The target was a PD(D/E)XK endonuclease domain-containing protein from Sphingomonadales.

Target sequence: MTEKLTSGAMEVVNRNALVTVALGRGYNVFFPVHDNGIDLLLLSEATGEVRLVQLKSRWTIDVKYGGRNIWIAFPDSGEWYVVPHDELVLIGEKHTKTKSWAKGSYSKAPISVADRLALEPYRFGDPQQIQERAIEQATD

Starting minibinder sequence: LRKKYDSISNPKAKEFFLKLANKNEAEFRKIALAFYQKYKDDKKIIKEAFKIARFFRELQEAAQ

Predicted starting complex, target first:
Amino acid sequence: MTEKLTSGAMEVVNRNALVTVALGRGYNVFFPVHDNGIDLLLLSEATGEVRLVQLKSRWTIDVKYGGRNIWIAFPDSGEWYVVPHDELVLIGEKHTKTKSWAKGSYSKAPISVADRLALEPYRFGDPQQIQERAIEQATD
Amino acid sequence: LRKKYDSISNPKAKEFFLKLANKNEAEFRKIALAFYQKYKDDKKIIKEAFKIARFFRELQEAAQ
């Protein structure tokens, strides 16, 4: 069977997954009319905090996001993370010494256990668990 | 909590566990990042620390 999704379909799947975990964390999601380097906004409904988010398919740092208060949202091993870009640069300091970074960006998958320790505070969770929680509430 | 703490044999991991107890999100982040920076090349202690960090995060999530 050749049931692989196209890259465009995968982008939509990832975007929907992020929406799911964001809602589970009390964030509403807004999509800009013009895609100028920001894929979506997260708004905390409890606090009013706004996060400018660039959606990625994997752990990614990019020179163009430096110093701009941009958050990177990405999945790894079924878990979603939403992390300030400049925090990812600090955590991944060793990758800033690569030729890829000198040319603009670096990405990796899967993230290491050390990465997972450092990123645990930024973990939004598993969209499947949010969906299961909603099903359980509907059956009560 | 005491049973989880007592199950940890490594002294560095026990210390990490004590530091994370009763911490808010901002404090948790600082402690986890400091531990990561100090021990990032020691895969054994990092794996143990990750399990501890996830344990506390799941407790916090269950309490909400």

All structures and changes in binding described here were predicted by computation, and none was measured.

The first candidate carried R54K in helix 4 of the binder, where the arginine formed salt bridges with target E79 and E120 and lay against R123. Computed binding went down, and no reliable pose emerged. Lysine kept the charge, so the reach or broad guanidinium group of arginine probably mattered.

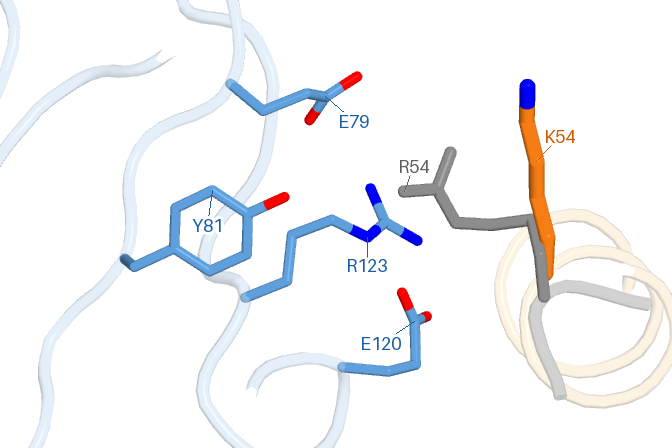
R54K with target E79, Y81, E120 and R123; in the close-ups, the old side chain is gray, the new one orange and target residues blue. These views use one predicted model apiece and draw its polar contacts as dashes; the text counts only contacts that most of the models share.

The mutation L33I changed a helix 3 leucine that only grazed target E87, I91 and A118. This candidate came out behind in the prediction. Isoleucine retained just a faint contact with A118, perhaps because branching close to the backbone shortened its reach. The starting design remained the reference.

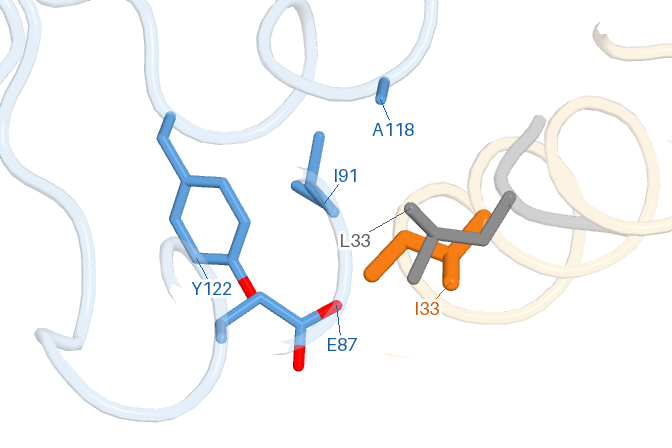
L33I with target E87, I91, A118 and Y122.

R29K and L33V together altered the same leucine and a helix 3 arginine that rested on target P121 and Y122. Predicted affinity decreased sharply, and the binder could not be placed with confidence. Both side chains had become shorter, but their effects could not be separated.

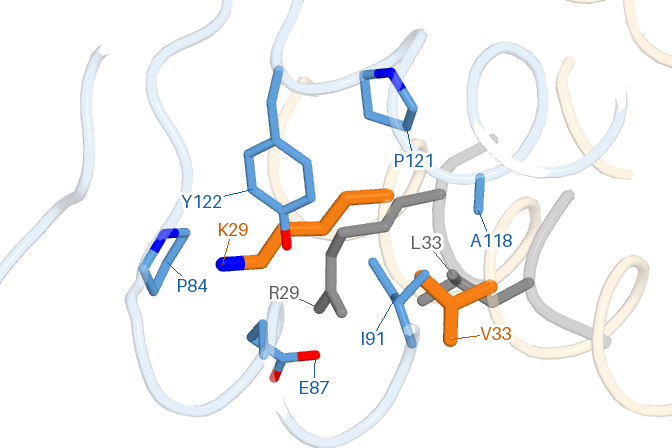
R29K and L33V with target E87, I91, A118, P121 and Y122.

In helix 4, A53L replaced an alanine that sat against target E120. The modelled interaction got much weaker, with no dependable pose. The helix probably approached the target too closely here to leave room for leucine.

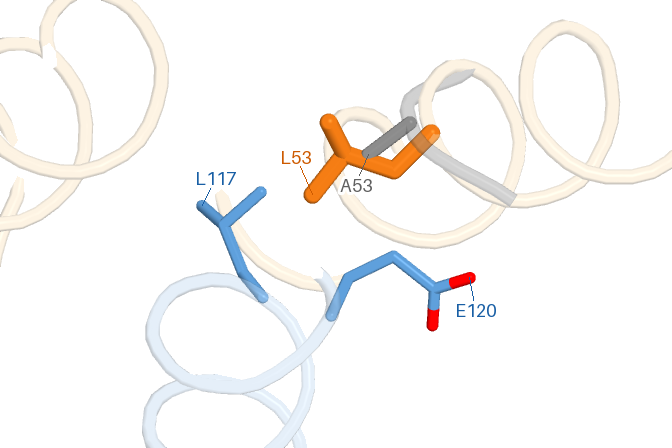
A53L, laid onto the reference pose, with target L117 and E120.

Q37R changed a helix 3 glutamine that brushed target L90. Computed binding went up, and the candidate became the reference. The arginine made only a light contact with target E87. Attraction to that acidic residue may have helped, although so small a contact did not fully explain the gain.

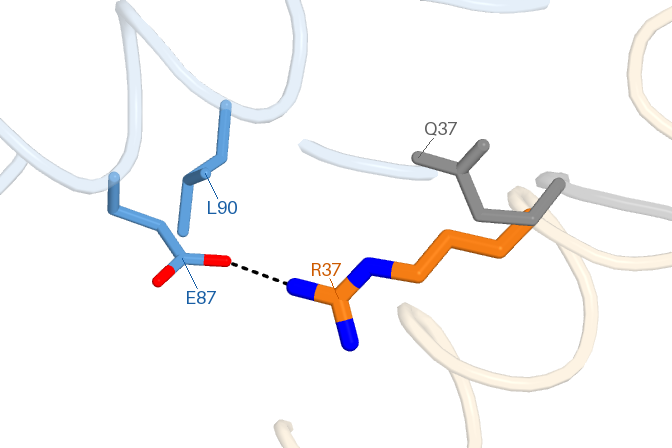
Q37R with target E87 and L90.

R57D reversed a charge in helix 4. The arginine, though near target R25, had lain along E120 and P121 and hydrogen-bonded to their backbone. The candidate came out far behind in the prediction and had no trustworthy pose. Aspartate cannot donate such hydrogen bonds, and its charge may also have been repelled by E120.

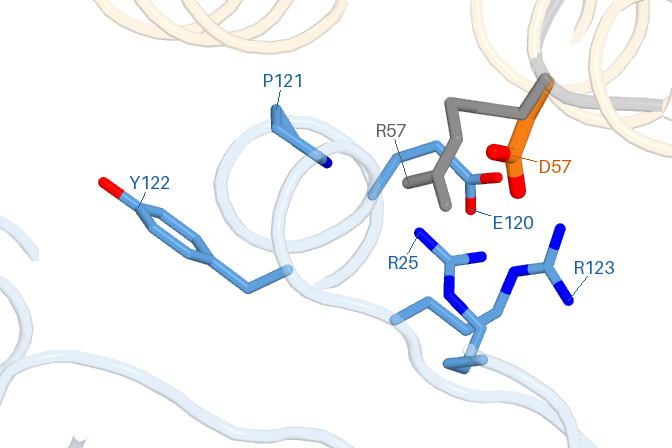
R57D, laid onto the reference pose, with target R25, E120, P121 and R123.

E61R, farther along helix 4, replaced a glutamate that formed salt bridges with target R25 and R123. Predicted affinity was essentially unchanged, so the reference was kept. The new arginine sat near both positive charges, but it lay against R123 and hydrogen-bonded to its backbone, while binder E58 took up a salt bridge with R123. These gains may have offset the losses.

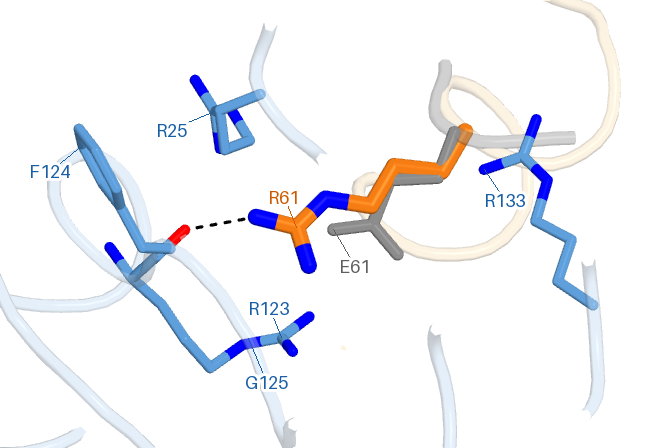
E61R with target R25, R123 and F124.

The next candidate combined R29W, at the arginine on target P121 and Y122, with A49M, at a helix 4 alanine touching target L117. Computed binding went down steeply, and no convincing pose was found. Either bulkier residue might have crowded the interface; this candidate alone could not show which.

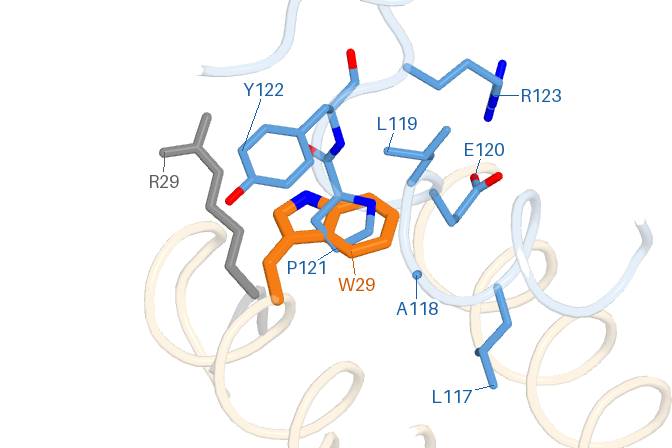
R29W, laid onto the reference pose, with target L117, A118, P121 and Y122.

Y36F removed the hydroxyl from a helix 3 tyrosine that hydrogen-bonded to the backbone of target I91 and contacted A114 and A118. The modelled interaction got weaker. The binder adopted a different pose, with the phenylalanine on target D86, V89 and L90, suggesting that the hydrogen bond had helped to hold it in register.

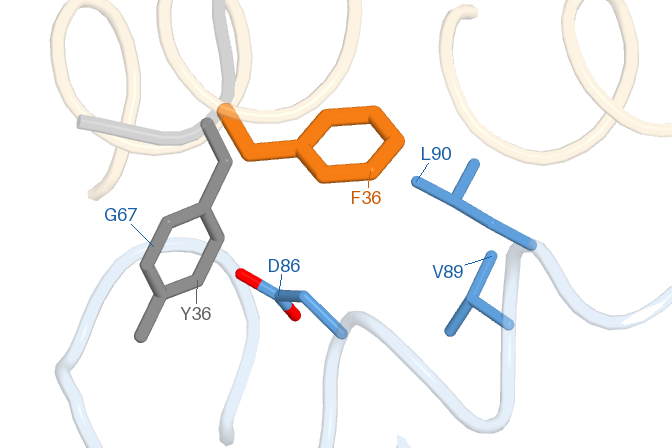
Y36F with target D86, V89 and L90, the earlier binder laid onto the new pose.

Y36K put lysine in place of that same tyrosine, between target I91, A114 and A118. Predicted affinity increased, and this became the reference, carrying Q37R with it. Lysine preserved the hydrogen bond and the contacts with the alanines, and added a salt bridge with target D115. Binder R37 now bonded to the backbone of target L90 and paired with E93, although binder L33 lost touch with A118. The site seemed to need a hydrogen bond donor more than a ring.

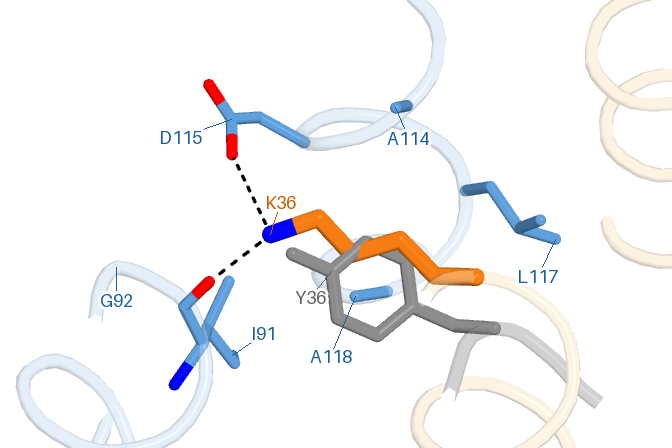
Y36K with target I91, A114, D115 and A118.

K47E reversed the charge of a helix 4 lysine that just reached target V113. Computed binding stayed about level, and the mutation was not retained. Glutamate settled against V113, a nonpolar neighbor that presumably had little preference for either charge.

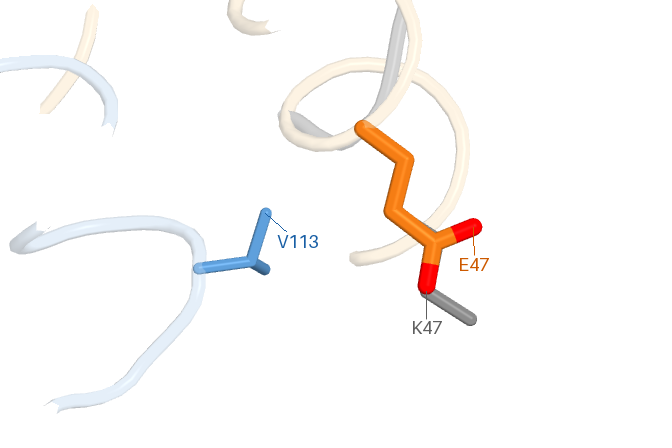
K47E with target V113.

R57N replaced the arginine that by now hydrogen-bonded to the backbone of target E120, P121 and R123. The modelled interaction got far weaker. Asparagine bonded to the backbone and side chain of E120 but reached neither P121 nor R123. Since a neutral residue had also fared badly, the earlier loss with aspartate probably reflected insufficient length as well as charge.

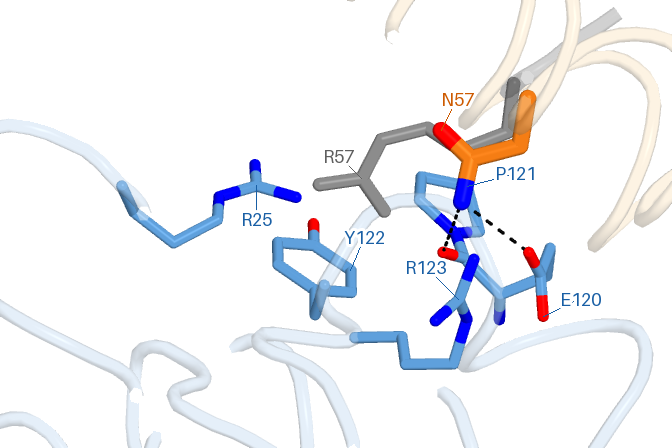
R57N with target R25, E120, P121 and R123.

E58N and E61L removed acidic side chains from helix 4. Binder E58 had no persistent target contact, whereas E61 paired with target R25 and R123. The candidate came out ahead in the prediction, and both mutations entered the reference. N58 hydrogen-bonded to R123, L61 lay against R25, and binder F50 gained contact with target E120. Hydrogen bonding and nonpolar contact apparently more than replaced the salt bridges, but neither mutation could be credited alone.

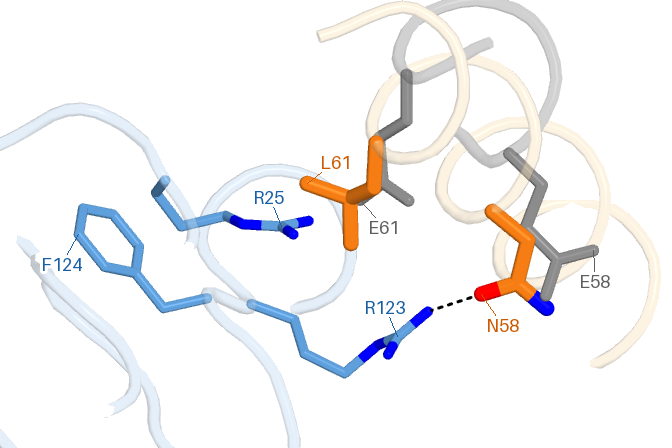
E58N and E61L with target R25, R123 and F124.

L33A trimmed the leucine, which now rested on target I91, to a methyl group. Predicted affinity decreased greatly. Alanine made no lasting contact, the pose shifted, and binder R37 lost its bonds to target L90 and E93. As the isoleucine result had hinted, the length and shape of leucine probably helped to seat helix 3.

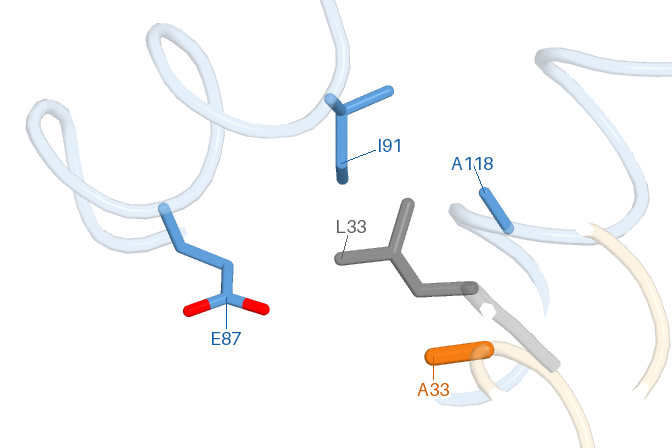
L33A with target E87, I91 and A118.

R29E placed a negative charge where the arginine lay on target P121 and Y122, close to the positive R51. This candidate fell far behind in the prediction and yielded no reliable pose. Any attraction to R51 apparently failed to replace the arginine's fit on the rings. Lysine and tryptophan here had also accompanied large losses, though only alongside other mutations.

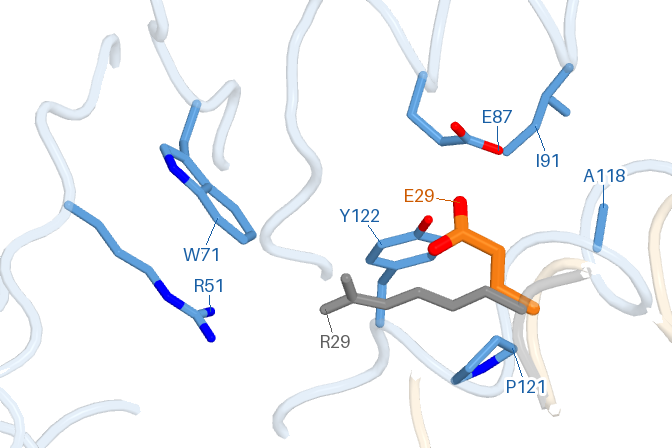
R29E, laid onto the reference pose, with target R51, E87, P121 and Y122.

A49M was then made alone, at the alanine touching target L117. The modelled interaction hardly changed, and the reference stood. Methionine still contacted L117, while binder A32 moved from L117 to P121 and binder K36 gained contact with L117 and A118. This tolerance pointed to R29W as the likelier cause of the earlier paired loss, although the reference had since changed.

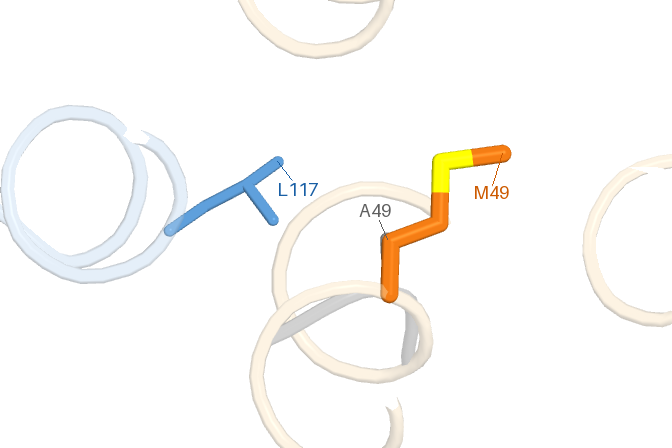
A49M with target L117.

F28R and L61R put arginines in place of a helix 3 phenylalanine on target P121 and the leucine on target R25. Computed binding went down heavily, leaving no credible pose. Arginine at position 61 had been tolerated in an earlier background, so loss of the aromatic contact with proline was the stronger suspect, but F28R was never tested alone.

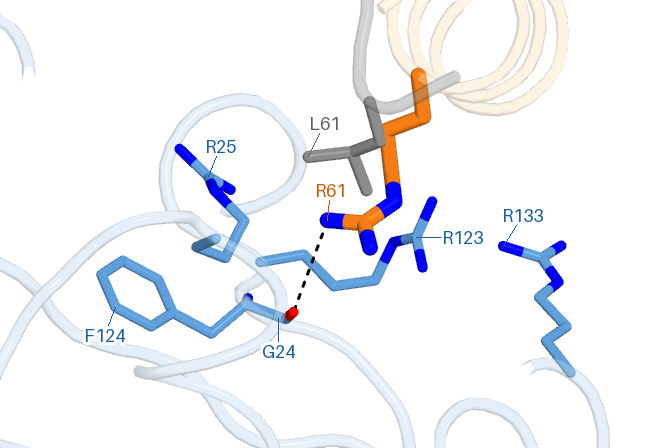
L61R with target R25, R123 and F124.

The best design overall carried Y36K, Q37R, E58N and E61L. It came out far ahead of the starting design in the prediction, with a confidently modelled interface.

Final sequence: LRKKYDSISNPKAKEFFLKLANKNEAEFRKIALAFKRKYKDDKKIIKEAFKIARFFRNLQLAAQ

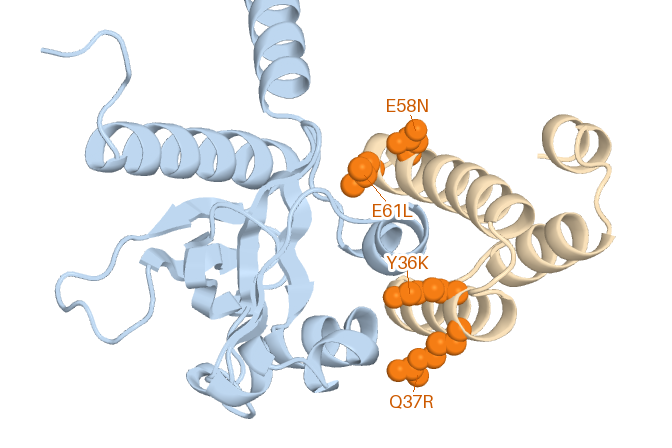
The final complex, with the target pale blue, the binder pale orange and side chains that differ from the start as orange spheres.

Against this target, the predictions favored a largely nonpolar center on the helix running from V113 to Y122. Binder F16, A32, I46, A49 and F50 covered target V113, A114 and L117, while binder F28 and R29 covered P121. Leucine suited binder position 33, against target I91, and a small residue suited position 53, against E120.

Around that center, the predictions favored long, positively charged hydrogen bond donors: lysine at binder position 36 for the target's I91 backbone and D115, and arginines at 37 for the L90 backbone and E93, at 54 for E120, and at 57 for the backbone of E120, P121 and R123. Near target R25 and R123, the neutral pair N58 and L61 was preferred to glutamates, while binder positions 47 and 49 tolerated the changes tried. The predictions argued against replacing R29, R54 or R57, shortening L33, enlarging A53, or leaving position 36 without a donor.